Sequence variants of a minibinder against a MarR-type protein

The target is an HTH marR-type domain-containing protein from Mycobacteriales.

Target sequence: MRRVLDAAWEPTVPALMQLVAATAAPRLRSAFAEAGLDGIRPAQAIGLVPLAGGGLHASDLADRLGVSRQAVAQAVTALERHGYVLRAPDPADARARIIELTPRGRQALRVMRANALDAQRRWQKILGPQRLGELRETLQLLLDAESGA

Starting binder sequence: SILDLILKIAKEMVKDADNPELFDKAYKAFKKIIDDFLKTKDPDKFEKDLSDLYEEVKNDPEFKKDDLARQPFLRDIDTTMNGFDLEPVRRANQ

The two are predicted to dock like this:
Amino acid sequence: MRRVLDAAWEPTVPALMQLVAATAAPRLRSAFAEAGLDGIRPAQAIGLVPLAGGGLHASDLADRLGVSRQAVAQAVTALERHGYVLRAPDPADARARIIELTPRGRQALRVMRANALDAQRRWQKILGPQRLGELRETLQLLLDAESGA
Amino acid sequence: SILDLILKIAKEMVKDADNPELFDKAYKAFKKIIDDFLKTKDPDKFEKDLSDLYEEVKNDPEFKKDDLARQPFLRDIDTTMNGFDLEPVRRANQ
């Protein structure tokens, strides 16, 4: 009976990917606190990533993040309140606003990148460089296939 | 256990909510569903209770006020509901 229930609890590969990814939030929250970056939650910080290449309209940010425009509006309002982004007028469309990173927003992205590189170093110790490289390659293949690239 | 990890992740996400008391209630309901399943081994009730909690968190206007906490919480419920094959448990109950 216990062995049957243990087998029944083996997660799918998508579930494992989500669980591994979810372990990052406590570490990232600590990294933000250590850098003096208050008022940003790990879930909000993901919203900064598409802005690294330049300002975006809220609709474009929502499309890139795969979430509703309402969710983006909530995230942008919180991030703007704490100084991570700003809304600027779009010179090509007076009714539109462009969401841009501030210097504090760019600092938050640097902390996120450092945190991700630390995770890769920890995983390399666990897996070895060959296994980590194979994981990267496999994830890239799946990503390309699902994105239609 | 994997279910214990899922609960640990969900509890950490309550800390990130604008309304932690609301999300703590959802976390406690989630924990109870998992604890009840571990005791009773009733997969139909487990799936129904998870689906009901999912729909509550998805649709309730108070949860919608904090979509950044809501979406990861919905993902944790979805992972639990859809990330395991319960057919062996059903066969063992026959």
């Amino acid at each position: 009976m216990r062995r049957v229930l243990d087998a029944a609890w083996e997660p799918t590969v998508p579930a494992l990917m989500q669980l591994v990814a979810a372990t990052a939030a406590p570490r990232l929250r600590s990294a933000f606190a250590e850098a003096g970056l208050d008022g940003i939650r790990p879930a909000q910080a993901i919203g900064l990533v598409p802005l690294a290449g330049g300002g975006l309209h809220a609709s474009d940010l929502a499309d890139r993040l795969g979430v509703s425009r309402q969710a983006v509006a909530q995230a942008v309002t919180a991030l703007e309140r704490h100084g991570y982004v700003l809304r600027a007028p779009d010179p090509a469309d007076a009714r539109a606003r462009i969401i841009e990173l501030t210097p504090r927003g760019r600092q938050a992205l640097r902390v996120m990148r450092a945190n991700a590189l630390d995770a890769q170093r920890r995983w390399q110790k666990i897996l070895g460089p060959q296994r980590l490289g194979e994981l990267r390659e496999t994830l890239q293949l799946l990503l390309d296939a699902e994105s239609g690239a | 256990s994997i279910l214990d990890l899922i609960l640990k992740i969900a509890k950490e996400m309550v800390k990130d909510a604008d309304n932690p008391e609301l999300f703590d209630k959802a976390y406690k309901a989630f924990k109870k569903i998992i604890d009840d399943f571990l005791k009773t081994k009733d997969p139909d009730k487990f799936e129904k209770d998870l689906s009901d909690l999912y729909e509550e968190v998805k649709n309730d206007p108070e949860f919608k006020k904090d979509d950044l906490a809501r979406q990861p919480f919905l993902r944790d419920i979805d992972t639990t509901m859809n990330g395991f094959d319960l057919e062996p448990v059903r066969r063992a109950n026959q």

All structures and binding effects described here are computed, not measured.

Trial 1. Binder residue R75 rests against target Q18. What does the mutation R75Q do?

Result: Predicted affinity is about the same, and the starting binder remains the parent sequence. Glutamine also rests against Q18, so this contact seems not to need a positive charge.

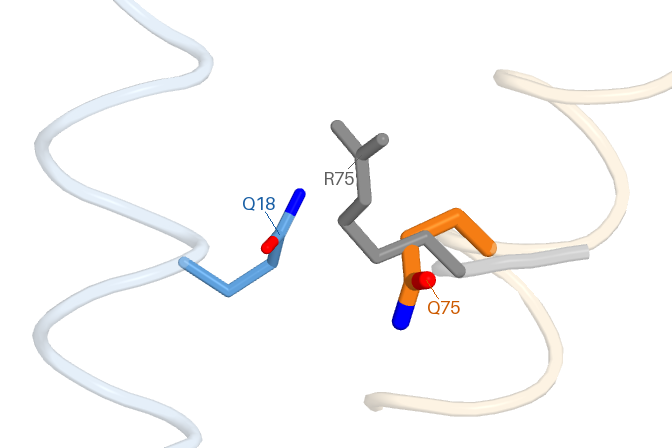
R75Q beside target Q18, with the old side chain in gray, the new one in orange and the target in blue. In every panel, a dashed line is a polar contact in that particular model; the text goes by what most predictions agree on, which may be fewer bonds.

Trial 2. Binder K65, in helix 4, only grazes target Q74. How does K65S fare?

Result: Computed binding hardly moves, and the mutation is not kept. S65 makes a hydrogen bond to Q74 involving the backbone, apparently with little net benefit.

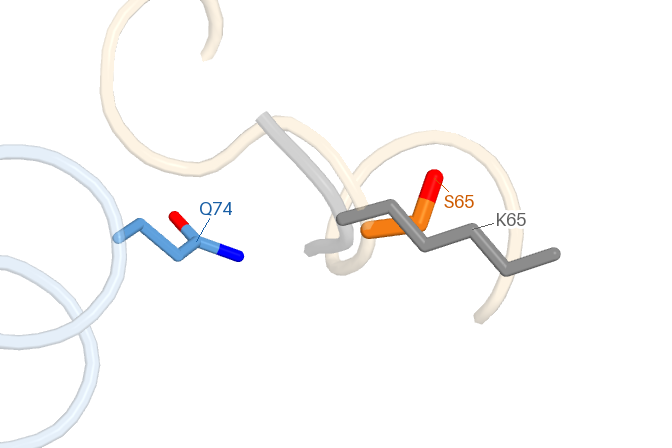
K65S with target Q74.

Trial 3. Binder L3 lies against target W9, and binder loop residue F84 covers target W9, E10 and P11. What follows from L3E/F84D?

Result: Predicted affinity falls sharply, and the pair is dropped. The binder can no longer be placed reliably on the target. Putting acids against a largely nonpolar patch is a likely cause, though their separate effects are unknown.

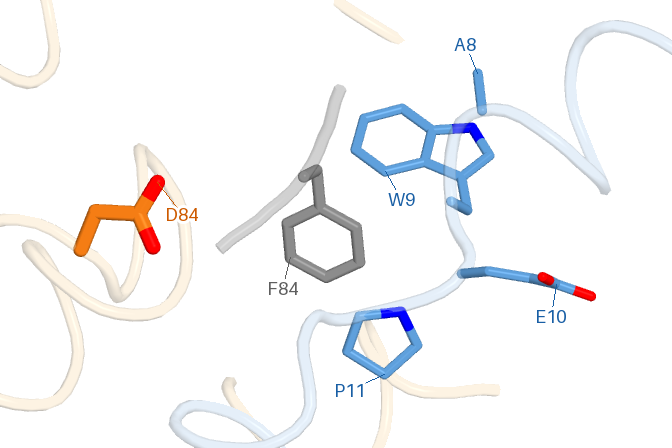
F84D laid onto the parent pose, with target A8, W9, E10 and P11.

Trial 4. Binder D67, in helix 5, contacts target A71 and has a backbone hydrogen bond with target Q74. Does D67N change anything?

Result: The mutation is predicted to be harmless but no help, so the parent sequence stays. N67 only brushes Q74, suggesting that the aspartate's charge and contacts add little overall.

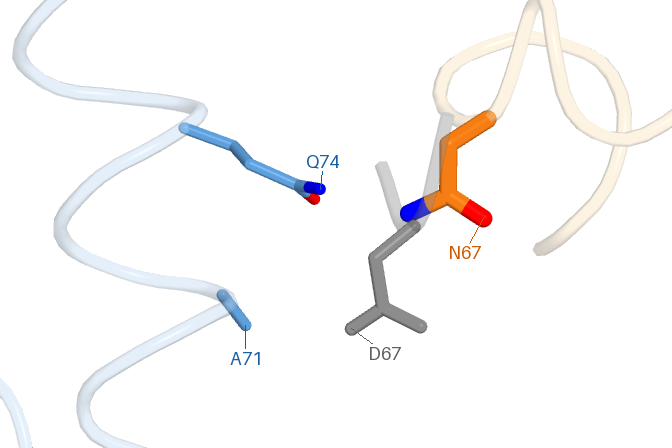
D67N with target A71 and Q74.

Trial 5. What if the same aspartate, next to target A71 and Q74, loses its side chain through D67G?

Result: Computed binding goes up greatly, and D67G enters the parent sequence. Glycine scarcely meets target V67 and A71, but contacts shift elsewhere. Binder E12 and K15 gain contacts with target R29, for example, while binder D66 loses its salt bridge to target R41. Glycine's small size or backbone freedom, which asparagine lacks, may let the binder settle better.

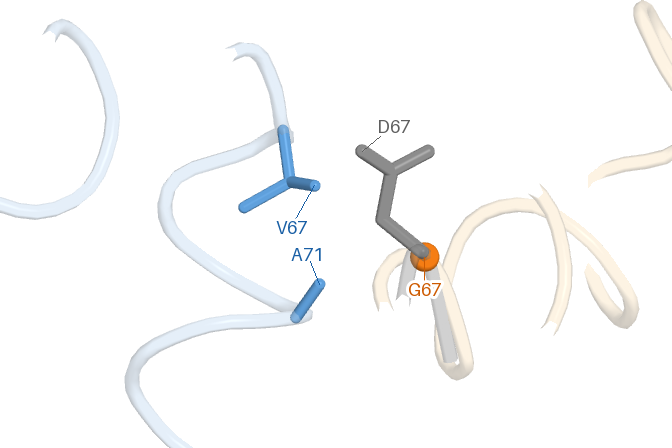
D67G with target V67 and A71, the old binder laid onto the new pose.

Trial 6. In helix 1, binder E12 touches target P26 and holds target R29 through a salt bridge and a backbone hydrogen bond. What is the effect of E12D?

Result: Predicted affinity is essentially unchanged, and E12 stays. The shorter acid loses the hydrogen bond but retains the P26 contact and the salt bridge, which appear sufficient.

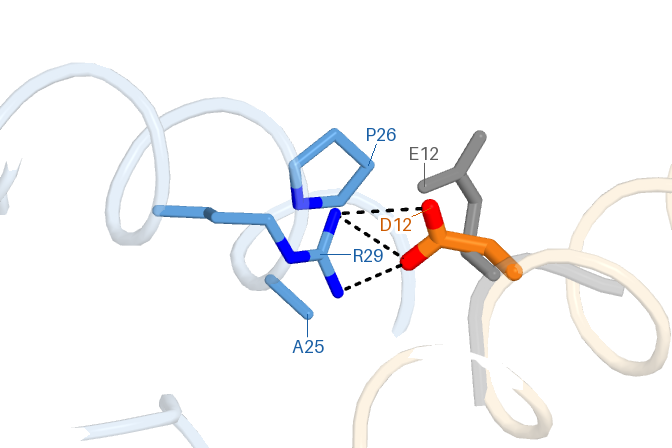
E12D with target A25, P26 and R29.

Trial 7. Binder K65 now contacts target Q70 and Q74, while binder F84 sits on target W9 and P11. How does K65R/F84W compare?

Result: The pair is predicted to weaken binding and is set aside. R65 only skims target A71 and Q74. W84 meets target L5 and W9, but both it and binder I2 lose their packing against P11. Either mutation could be responsible.

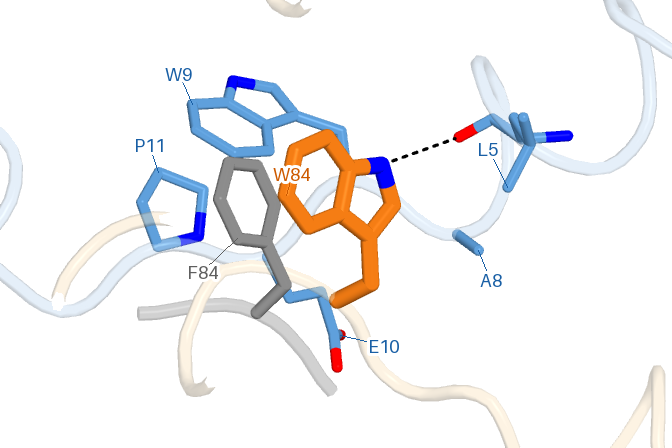
F84W with target L5, A8, W9, E10 and P11.

Trial 8. Binder E12 sits by target P26 and pairs with target R29. What happens with E12K?

Result: Predicted affinity is far lower, and the mutation is rejected. No dependable bound arrangement emerges. Since aspartate is tolerated here, the likely cause is charge reversal, which replaces attraction to R29 with repulsion.

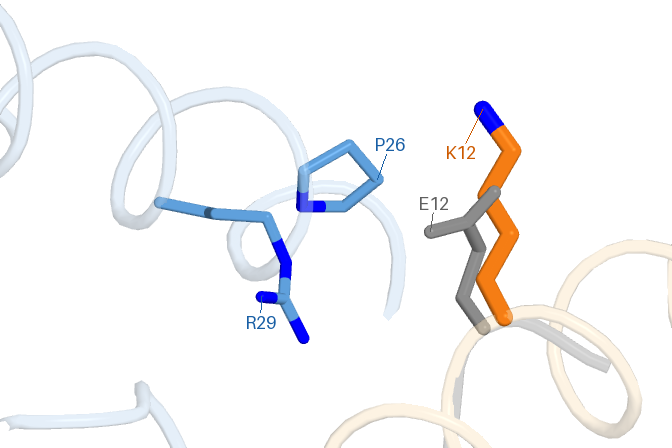
E12K with target P26 and R29.

Trial 9. Binder E12 faces target P26 and R29, and binder F84 faces target W9 and P11. What does E12K/F84D do?

Result: Computed binding goes down steeply, leaving the parent sequence in place. The binder's position is again uncertain. E12K alone has a large effect, so this trial cannot show what F84D adds.

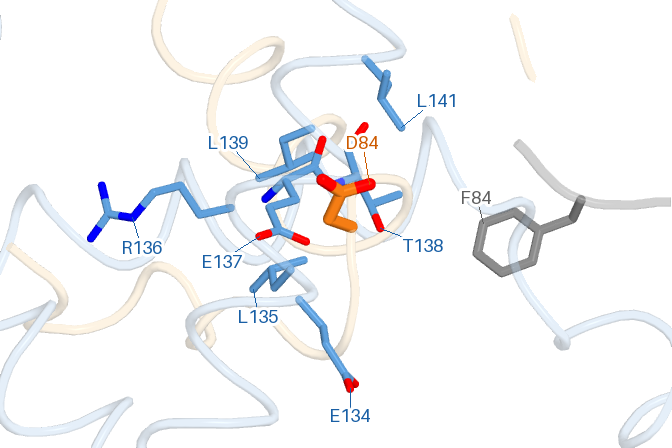
F84D laid onto the parent pose, with target residues E134 to L139 and L141.

Trial 10. Binder Q71, in helix 5, hydrogen-bonds to the backbone of target L65 and G66 and leans on target V67. How does Q71A fare?

Result: It is predicted to be very harmful, and Q71 is retained. Alanine makes neither hydrogen bond and hardly reaches V67. The glutamine amide probably anchors this target loop.

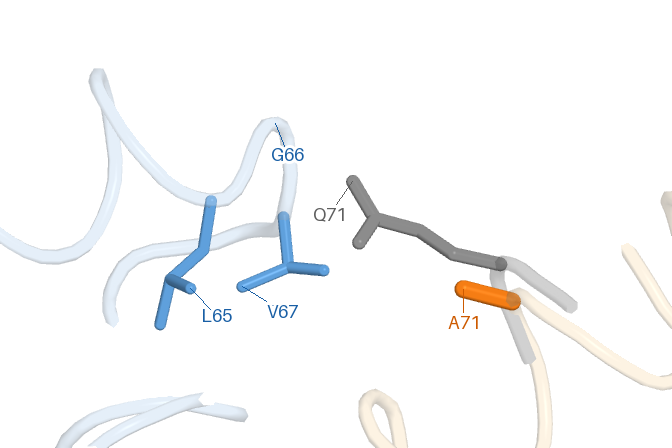
Q71A with target L65, G66 and V67.

Trial 11. Binder L68, on the same helix, nestles against target A43 and L65. What comes of L68A?

Result: Predicted affinity falls a long way, so leucine stays. A68 touches target Q44 instead, and contacts rearrange elsewhere. A methyl group probably cannot fill the nonpolar space that leucine occupies.

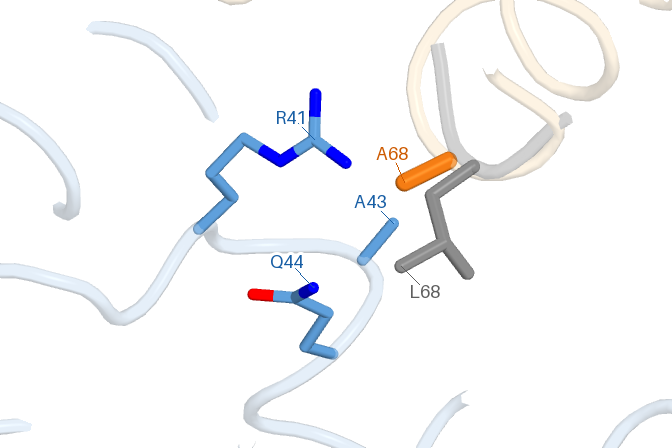
L68A with target R41, A43 and Q44, the old binder laid onto the new pose.

Trial 12. Binder D76, also in helix 5, makes only glancing contact with target L19. What does D76L bring?

Result: Predicted affinity rises, and D76L is carried forward. Leucine's contact with L19 is also marginal, but binder I2 trades target P11 for L19, and binder P88 meets target A8. Removing a charge beside a nonpolar surface may help, though the direct contact does not explain the gain.

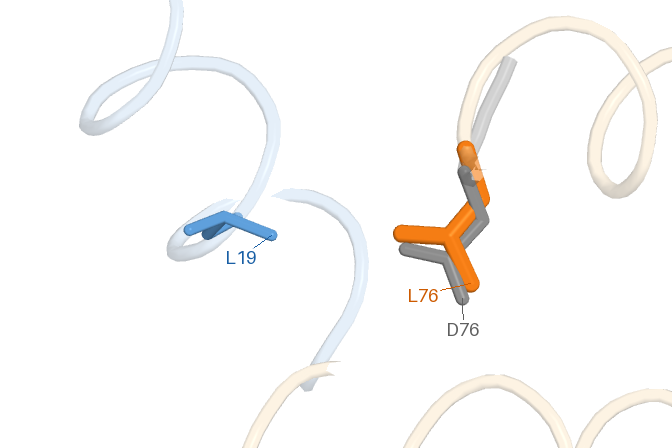
D76L with target L19.

Trial 13. Binder I9, in helix 1, contacts target A22, and binder F46, in helix 3, contacts target W9. What about I9W/F46I?

Result: Computed binding goes down, and neither mutation is kept. The new tryptophan spreads over target Q18, L19 and A22, while binder I6 loses L19 and binder I46 has no stable target contact. Crowding by tryptophan, loss of the phenylalanine, or both may be the cause.

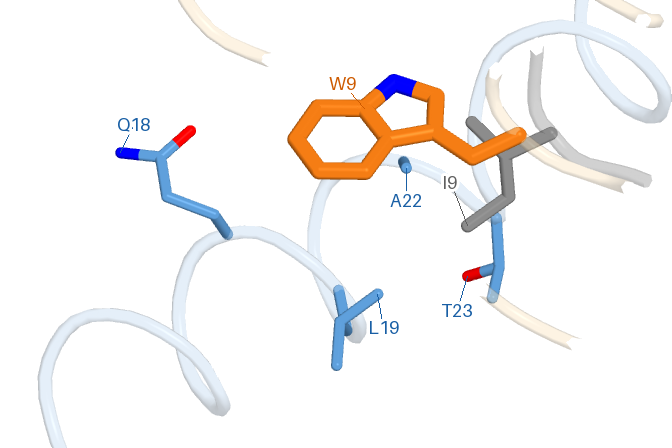
I9W with target Q18, L19, A22 and T23.

Trial 14. Binder E12 engages target P26 and R29, and binder L86, in helix 6, lies on target W9. How does E12D/L86W compare?

Result: The pair is predicted to strengthen binding, and both mutations join the parent sequence. D12 keeps the salt bridge, and W86 lightly touches target A8 and W9. Binder L38 gains contact with W9, and binder I2 regains target P11. E12D was neutral in an earlier parent sequence, which hints at an indirect benefit from L86W, but that mutation is not tested alone.

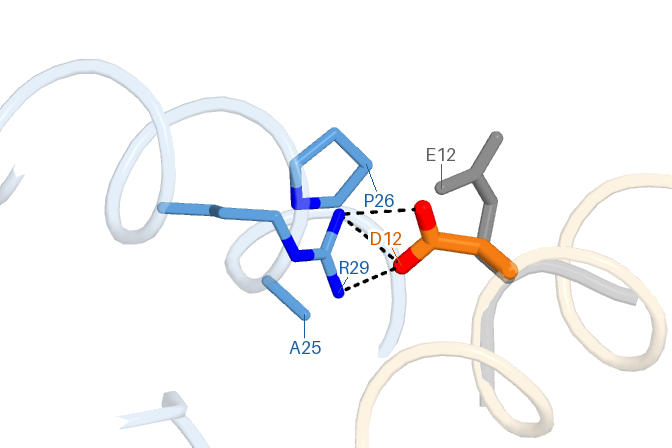
E12D with target A25, P26 and R29.

Trial 15. Binder A69, in helix 5, just reaches target A43. What is the effect of A69M?

Result: Predicted affinity is lower, and alanine stays. Methionine still only grazes A43, while hydrogen bonds from binder Q71 to target L65 and from binder D18 to target Q74 disappear. The added bulk may disturb these contacts.

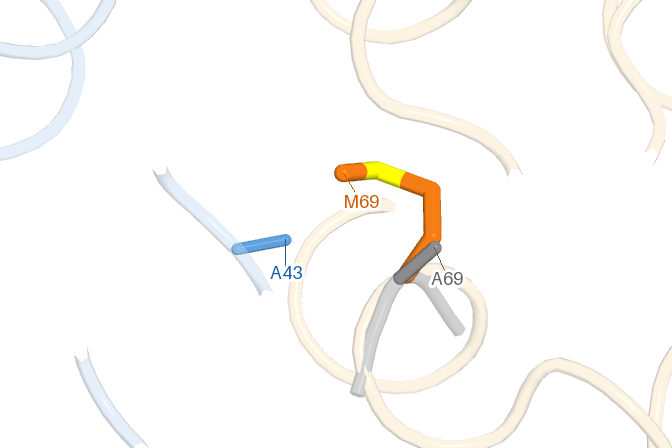
A69M with target A43.

The best design overall comes from trial 14 and carries E12D/D67G/D76L/L86W. Its predicted affinity is far higher than that of the starting binder, and its interface is modelled with confidence.

Final binder sequence: SILDLILKIAKDMVKDADNPELFDKAYKAFKKIIDDFLKTKDPDKFEKDLSDLYEEVKNDPEFKKDGLARQPFLRLIDTTMNGFDWEPVRRANQ

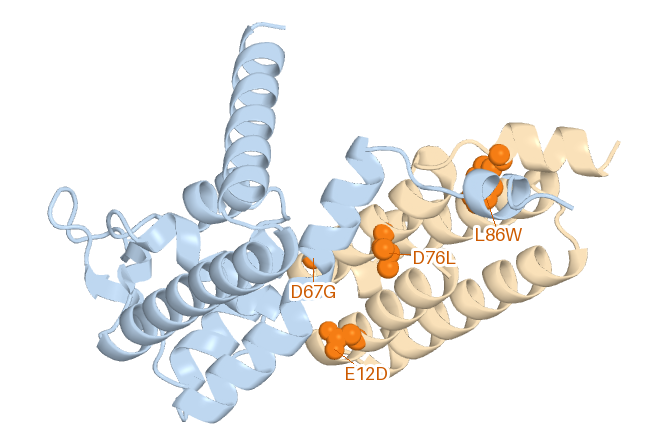
The final complex, with the target in pale blue, the binder in pale orange and the side chains that differ from the start as orange spheres.

For this target, the predictions favor an acid at binder position 12 facing target R29, a bulky nonpolar leucine at 68 against target L65, and glutamine at 71 to hydrogen-bond with the backbone of target L65 and G66. They also prefer glycine at binder position 67, leucine over aspartate at 76, and tryptophan at 86 when combined with D12. Nonpolar binder residues, including I2, I6, I9 and F84, cover target W9, P11, L19 and A22, although their individual contributions are not isolated.

The predictions argue against a positive charge at binder position 12, alanine at 68 or 71, and methionine at 69. On the evidence of paired mutations only, they also discourage acids facing the patch around target W9 and tryptophan at binder positions 9 or 84.